Mutating an antibody Fv against UPF0235 protein A2731_00670

Target, UPF0235 protein A2731_00670: MTKDILIKVTPGASRDKIIEETENYLKIKIKATPTKGRANKALIKFLAEKYKIPASQIEIIKGLTSRNKLVRIYFI

Starting Fv, numbered sequentially along each chain: VH: QVQLVQSGAEVKKPGASVKVSCKASGYTFTNYAMHWVRQAPGQGLEWIGEFFPPLNLTNYNEKFKSKATMTVDTSTNTAYMELSSLRSEDTAVYYCASNRHFEFSTGIAYWGQGTLVTVSS VL: DIQMTQSPSSLSASVGDRVTITCSASSSIRIVYWYQQKPGKAPKLLIYDTSNLQSGVPSRFSGSGSGTDYTFTISSLQPEDIATYYCQQYKKDSLTFGQGTKVEIK

Computed backbone of the complex, before any changes:
């Protein structure tokens, strides 16, 4: 089973937090990271902790270089 | 009833431009990706790119970044693709096509009828 | 970019035969889609998410696979199945089709 979630990421926060959440949408602040690759890894780690699943079950399928992302979660 | 209706066939000379339209109806146009795909005579399918309204995201196949420009008009539910600097190898049928479900990976379920663009001297 | 290589490029089989088409990805992927295209027509989605049958598609069509190797099967070829079949993947903001497999009746 998979679930796709629209996510808006704002880097530069002092800590990671959810600003807004609906069934298929998350607005998230992520601690400052110097590169987009590190921001993507931080996002995946945050989502893994939130959903209590391995990071390998989370894929950014659209918006790799954008703050607006479509993320797929593979539930086992 | 989902429909994607494309503009009619075009004949162009090398160096010209063409703009193909794709009018969508029967679903919420702004919820799903719109893809553009081409097929040269006797050849396979080539992905040109997509516009994904929920993220205001445009992705191009690298091969077509300098050739194609995709736009949308949400007030008329119409997608457009402009091809510039046409060459004879751009002769193809051009399709618009859409996913219906963003939550599931359902693939490209709806296709326009295709628009033949012929480039000849 | 992930290349999708279909095999064979064409085949000819009898009505009732089992037909198998493979699609090989240049690197690991999770999901493949399969399309049927008849001459002069737009492609039609048959299989989504590797193994799920699109609504209205006959049960003789099936898909399977994982990693880099994916298979599409017609369990009993029918005359109306004459078409070209394409695999497709989407990963990293990019979509690629296989080159197609033309299926004919002997």
């Amino acid at each position: 089973m998979t679930k796709d979630i629209l996510i808006k990421v704002t880097p530069g926060a002092s800590r990671d937090k959810i600003i807004e959440e609906t069934e298929n949408y998350l607005k998230i602040k992520i601690k400052a990271t110097p590169t987009k690759g590190r921001a993507n890894k931080a996002l995946i780690k945050f989502l893994a902790e939130k959903y209590k699943i391995p990071a390998s079950q989370i894929e950014i399928i659209k918006g790799l270089t954008s703050r607006n992302k479509l993320v797929r979660i593979y539930f086992i | 009833q989902v429909q994607l209706v494309q503009s009619g066939a075009e004949v162009k000379k090398p160096g010209a431009s063409v703009k193909v339209s794709c009018k969508a109806s029967g679903y919420t146009f702004t919820n799903y990706a719109m893809h553009w795909v081409r097929q040269a005579p006797g050849q396979g399918l080539e992905w040109i790119g997509e516009f994904f309204p929920p993220l205001n995201l445009t992705n191009y196949n690298e091969k077509f970044k300098s050739k194609a420009t995709m736009t949308v008009d949400t007030s008329t539910n119409t997608a457009y693709m402009e091809l510039s600097s046409l060459r004879s190898e751009d002769t193809a049928v051009y399709y618009c096509a859409s996913n219906r479900h963003f939550e599931f990976s359902t693939g490209i379920a709806y296709w326009g009828q295709g628009t033949l663009v012929t480039v000849s001297s | 970019d992930i290349q999708m290589t279909q095999s064979p490029s064409s085949l000819s089989a009898s009505v009732g035969d089992r037909v198998t088409i493979t699609c090989s990805a240049s690197s690991s992927i999770r999901i493949v889609y399969w399309y049927q295209q008849k001459p002069g027509k737009a492609p039609k989605l048959l299989i989504y998410d590797t193994s799920n049958l699109q609504s209205g598609v006959p049960s003789r069509f099936s898909g399977s696979g994982s990693g880099t190797d994916y298979t599409f099967t017609i369990s009993s070829l029918q005359p109306e199945d004459i078409a070209t079949y394409y695999c497709q993947q989407y990963k990293k903001d990019s979509l690629t089709f296989g080159q197609g497999t033309k299926v004919e009746i002997k």

All structures, and all verdicts on whether binding rose, fell or held steady, were computed rather than measured.

1. The first round applied heavy E50I+P54F to the starting template. Heavy Glu50 had formed a salt bridge with target Lys62, and heavy Pro54 had rested against target Leu6. Predicted affinity decreased sharply. No reliable pose emerged; losing the charge pair or crowding Leu6 could each have been responsible.

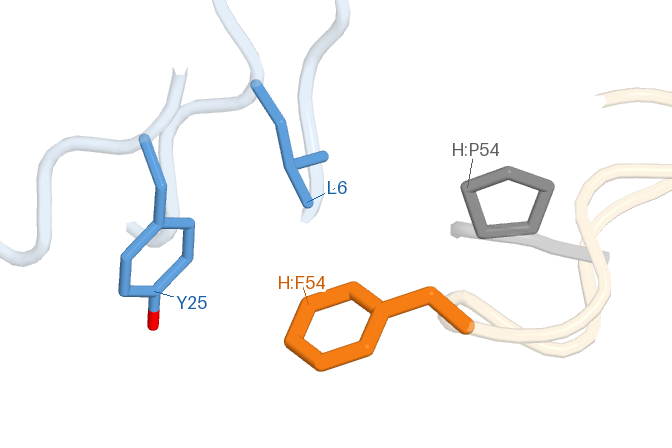
Heavy P54F beside target Leu6 and Tyr25, with the old side chain gray, the new one orange and target residues blue. Here and below, any dashes link polar atoms that lie close in one sampled model; some don't hold up in repeat predictions, and the text doesn't count them.

2. Heavy A33Q lengthened a CDR-H1 residue that only grazed target Lys62. Predicted binding was essentially unchanged, and the template stayed. Heavy Gln33 hydrogen-bonded to Lys62 while heavy Leu57 lost contact with target Gly63, so the two effects may have cancelled.

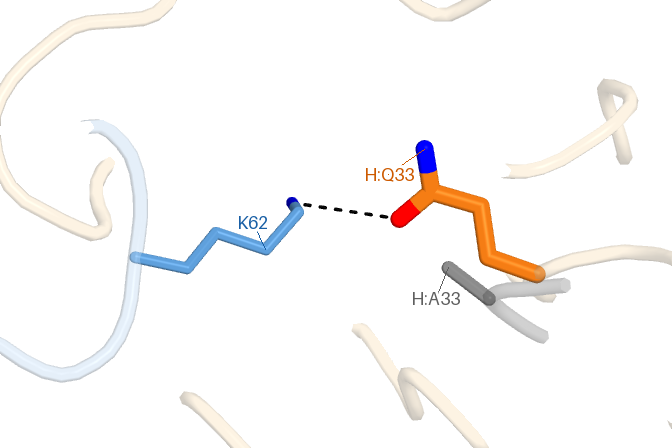
Heavy A33Q beside target Lys62.

3. Heavy E103S replaced a CDR-H3 glutamate that lay just within reach of target Asp4. The modelled interface improved, and this became the template. Heavy Ser103 made no lasting contact, which suggested that the benefit came from relieving repulsion between two carboxylates.

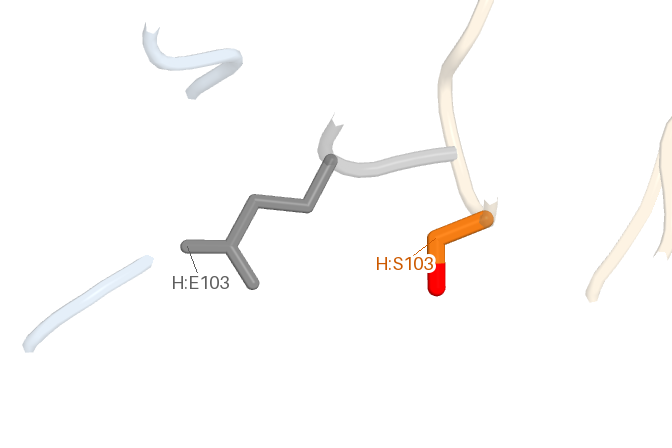
Heavy E103S, with the old binder laid onto the new pose and no target residue near enough to draw.

4. Heavy L55Q+F104Q made two hydrophobic residues polar. Heavy Leu55 had touched target Leu6, Lys62 and Asn68 through Leu70, and heavy Phe104 had covered target Asp4, Leu6 and Leu70. The calculation showed no clear preference, and neither mutation was kept. Gln55 traded some packing for hydrogen bonds to the backbone of target Ile7 and Lys69. Gln104 lay against target Ile61 and Lys62, its backbone bonding to Asp4. The new contacts may simply have repaid the lost ones.

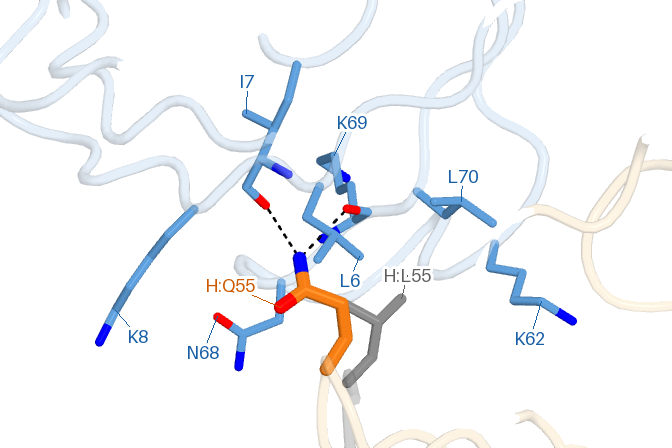
Heavy L55Q among target Leu6, Ile7, Asn68, Lys69 and Leu70.

5. This round combined heavy G107Y with light K92G+L95M. Only light Lys92 had a steady partner, target Leu64. The result was a large predicted gain, and all three mutations entered the template. Light Gly92 merely brushed target Ile61 and Leu64, and the other two new residues made no persistent contact. Heavy Phe102 gained target Asn24, while heavy Leu55 left target Lys62. These contacts did not explain so large a gain, though altered loop shape might.

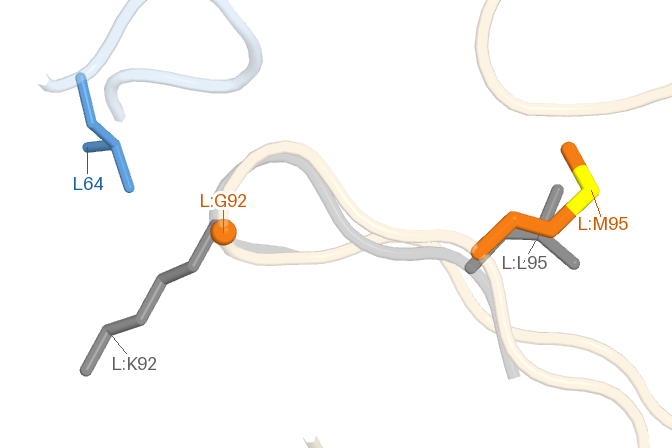
Light K92G+L95M with target Leu64.

6. Heavy E50W+F52N+L55F changed the CDR-H2 salt-bridge partner of target Lys62 and two residues lying against target Leu6 and Leu70. The calculation strongly disfavored the set, and it was dropped. The Fv could not be placed reliably, plausibly because a charge pair and an aromatic contact were removed together.

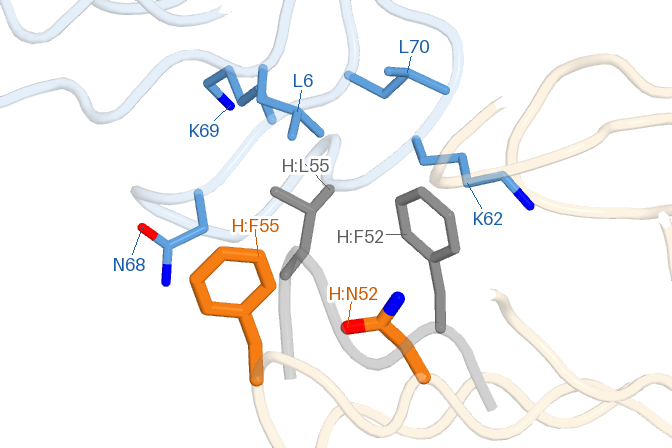
Heavy F52N+L55F, laid onto the earlier design's pose, near target Leu6, Lys62 and Leu70.

7. Light D93N neutralized a CDR-L3 aspartate that leaned on target Lys62 and hydrogen-bonded to the backbone of target Gly63 and Leu64. It was predicted to diminish binding greatly and was rejected. Light Asn93 retained only the Gly63 bond. A carboxylate accepts hydrogen bonds on both oxygens and complements a nearby lysine, which an amide probably could not match.

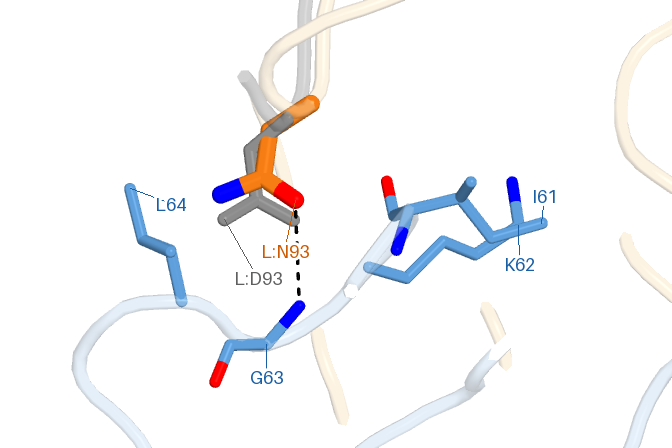
Light D93N beside target Ile61 through Leu64.

8. Light D93T put a branched, hydroxyl-bearing side chain at the same contact with target Lys62 through Leu64. The modelled interface deteriorated severely, so Asp93 remained. Light Thr93 bonded to the backbone of target Ile61 instead, and heavy Ser105 lost its backbone bond to Lys62. Both replacements thus pointed to a need for the carboxylate.

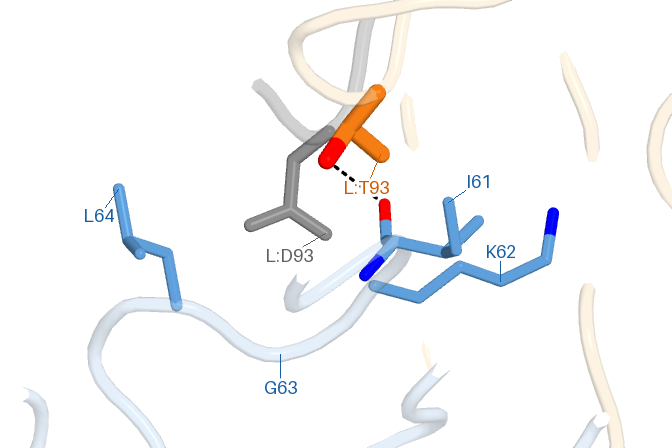
Light D93T beside target Ile61 through Leu64.

9. In heavy F52D+S103V, the original phenylalanine had spanned target Leu6, Lys62 and Leu70, and the serine had skimmed target Asp4 and Arg72. A large predicted loss followed, leaving the template unchanged. Heavy Asp52 formed a salt bridge with Lys62 and heavy Val103 met Asp4, but the pose shifted: heavy Pro54 lost Leu6 and heavy Phe102 lost Leu70. An extra charge pair apparently could not replace hydrophobic cover over these leucines.

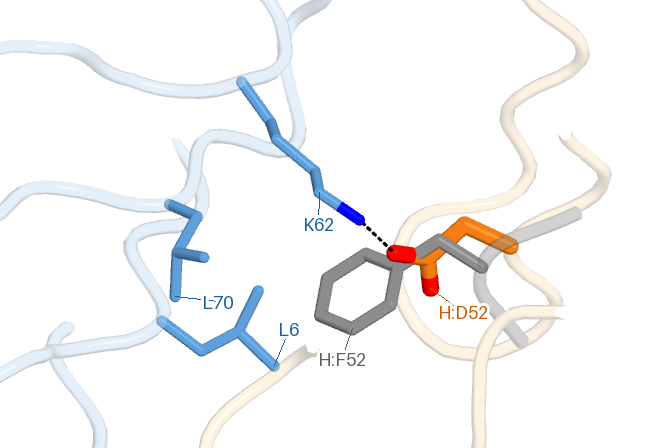
Heavy F52D with target Leu6, Lys62 and Leu70.

10. Heavy S105T+T106S swapped two CDR-H3 neighbors. The Ser105 backbone had hydrogen-bonded to target Lys62, and Thr106 had bonded to target Arg72. Predicted affinity decreased steeply, and the swap was discarded. Thr105 kept its bond and reached target Leu70, but Ser106 lost the Arg72 bond, and heavy Phe102 left target Asn24. The Thr106 methyl may have oriented its hydroxyl, or branching at 105 may have distorted the loop.

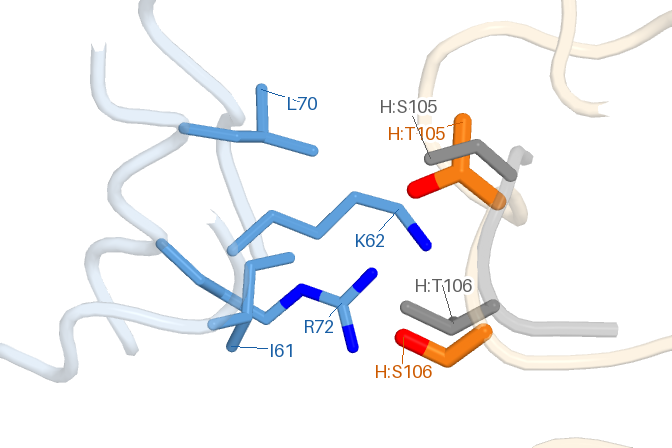
Heavy S105T+T106S with target Ile61, Lys62, Leu70 and Arg72.

11. Heavy F102N accompanied light R30N+G92S+D93N. Heavy Phe102 had contacted target Asp4, Leu6, Asn24 and Leu70. Light Arg30 had engaged target Tyr74 and the Ser56 backbone, light Gly92 had grazed target Ile61 and Leu64, and light Asp93 had held target Lys62 through Leu64. The combination was heavily disfavored by the calculation and set aside. It gave no trustworthy pose. D93N alone had caused a large predicted loss, so the other mutations could not be judged.

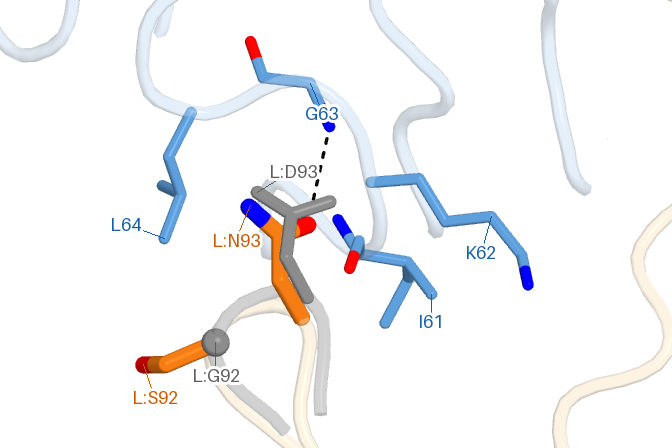
Light G92S+D93N near target Ile61 through Leu64.

12. Heavy L55M was paired with light G92L. The leucine had sat against target Leu6 and Asn68 through Leu70, while the glycine scarcely reached target Ile61 and Leu64. Predicted affinity decreased, and the template stood. Heavy Met55 added target Lys62 and light Leu92 pressed against Leu64, so lost contacts were not the explanation. CDR-L3 may have preferred glycine's small size or backbone freedom.

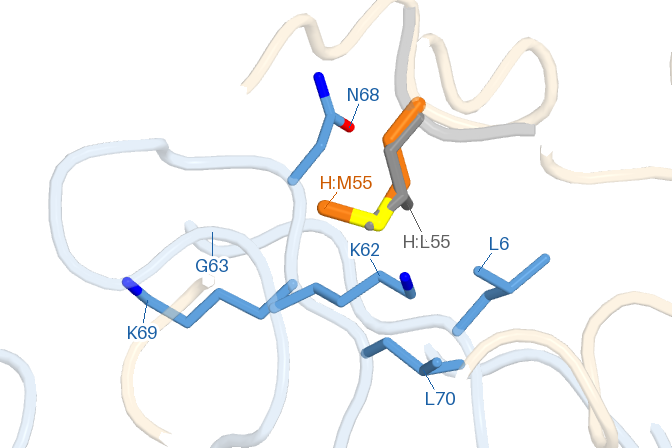
Heavy L55M among target Leu6, Lys62 and Asn68 through Leu70.

13. Heavy Y32S came with light I31L. Heavy Tyr32 had no regular target partner, whereas light Ile31 lay against target Arg72 and Tyr74. The pair was predicted to boost binding and was carried forward. Light Leu31 kept the same partners and heavy Ser32 acquired none, leaving the cause unresolved.

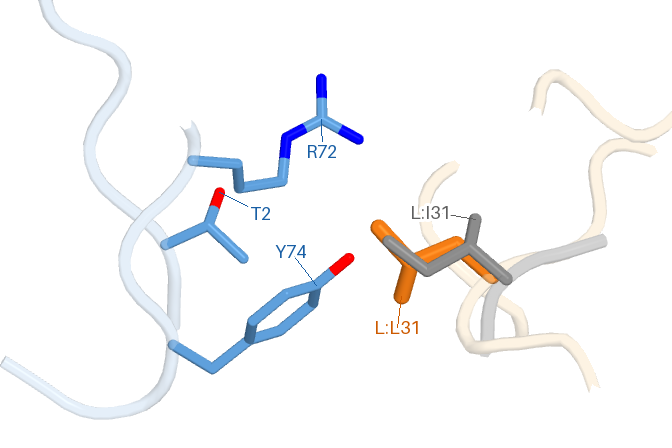
Light I31L with target Thr2, Arg72 and Tyr74.

14. Heavy P53L+T58I+H101S+F104S altered CDR-H2 and CDR-H3 residues that lacked stable target contacts in this template, Phe104 now included. Predicted affinity increased, and the variant became the template. The new residues also lacked such contacts. However, heavy Glu50 added packing against target Lys62, and heavy Phe102 and Ser103 against target Asp4. Heavy Leu55 lost target Leu70, and light Tyr90 lost its hydrogen bond to Lys62. The benefit was probably indirect and could not be assigned to one mutation.

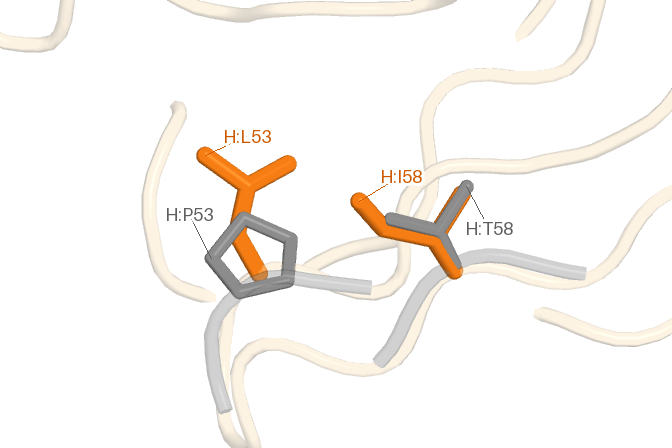
Heavy P53L+T58I, with no target residue near enough to draw.

15. Heavy L53I was joined by light I29V+R30H. Only light Arg30 had engaged the target, at Tyr74 and the Ser56 backbone. Predicted affinity held about level, and the template was retained. Light His30 stayed against Tyr74 and hydrogen-bonded to target Glu59 instead, apparently an even exchange.

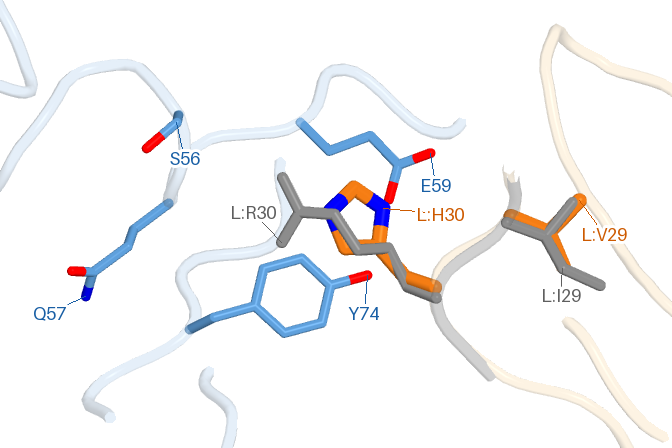
Light I29V+R30H with target Ser56, Gln57, Glu59 and Tyr74.

The best design came from round 14 and showed a large predicted gain over the start. It carried heavy Y32S+P53L+T58I+H101S+E103S+F104S+G107Y and light I31L+K92G+L95M.

Final Fv: VH: QVQLVQSGAEVKKPGASVKVSCKASGYTFTNSAMHWVRQAPGQGLEWIGEFFLPLNLINYNEKFKSKATMTVDTSTNTAYMELSSLRSEDTAVYYCASNRSFSSSTYIAYWGQGTLVTVSS VL: DIQMTQSPSSLSASVGDRVTITCSASSSIRLVYWYQQKPGKAPKLLIYDTSNLQSGVPSRFSGSGSGTDYTFTISSLQPEDIATYYCQQYKGDSMTFGQGTKVEIK

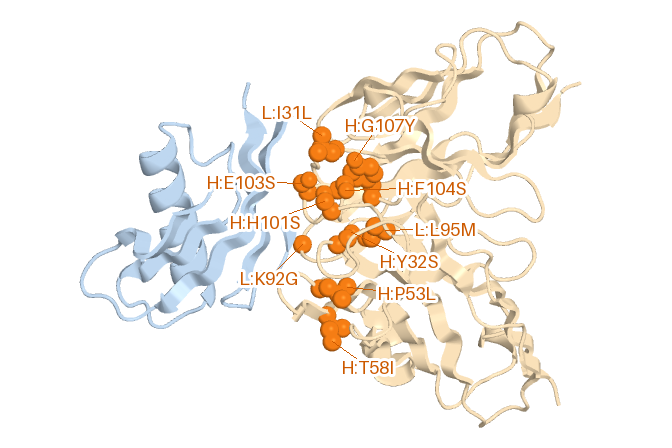
The final complex, with the target pale blue, the binder pale orange and side chains that differ from the start as orange spheres.

The predictions favored a binder built around target Lys62, with a carboxylate at heavy 50 for the salt bridge and another at light 93 to hold the adjacent Gly63 and Leu64 backbone. The evidence was firmest for light Asp93, which was mutated alone. The best model covered target Leu6 and Leu70 with aromatics at heavy 52 and 102, and heavy Pro54 and Leu55 added packing on Leu6. Heavy Ser105 and Thr106 hydrogen-bonded to target Lys62 and Arg72, respectively. Against target Tyr74, light 31 was aliphatic, and light 30 accepted arginine or histidine.

Around this core, the calculation favored serine over glutamate at heavy 103, near target Asp4, and, less certainly, glycine at light 92. It disfavored neutralizing light Asp93, swapping heavy Ser105 and Thr106, and every combination that removed heavy Glu50 or Phe52. Extra contacts alone did not ensure a predicted gain; the favored variants kept the core and changed residues at its edges or away from the target.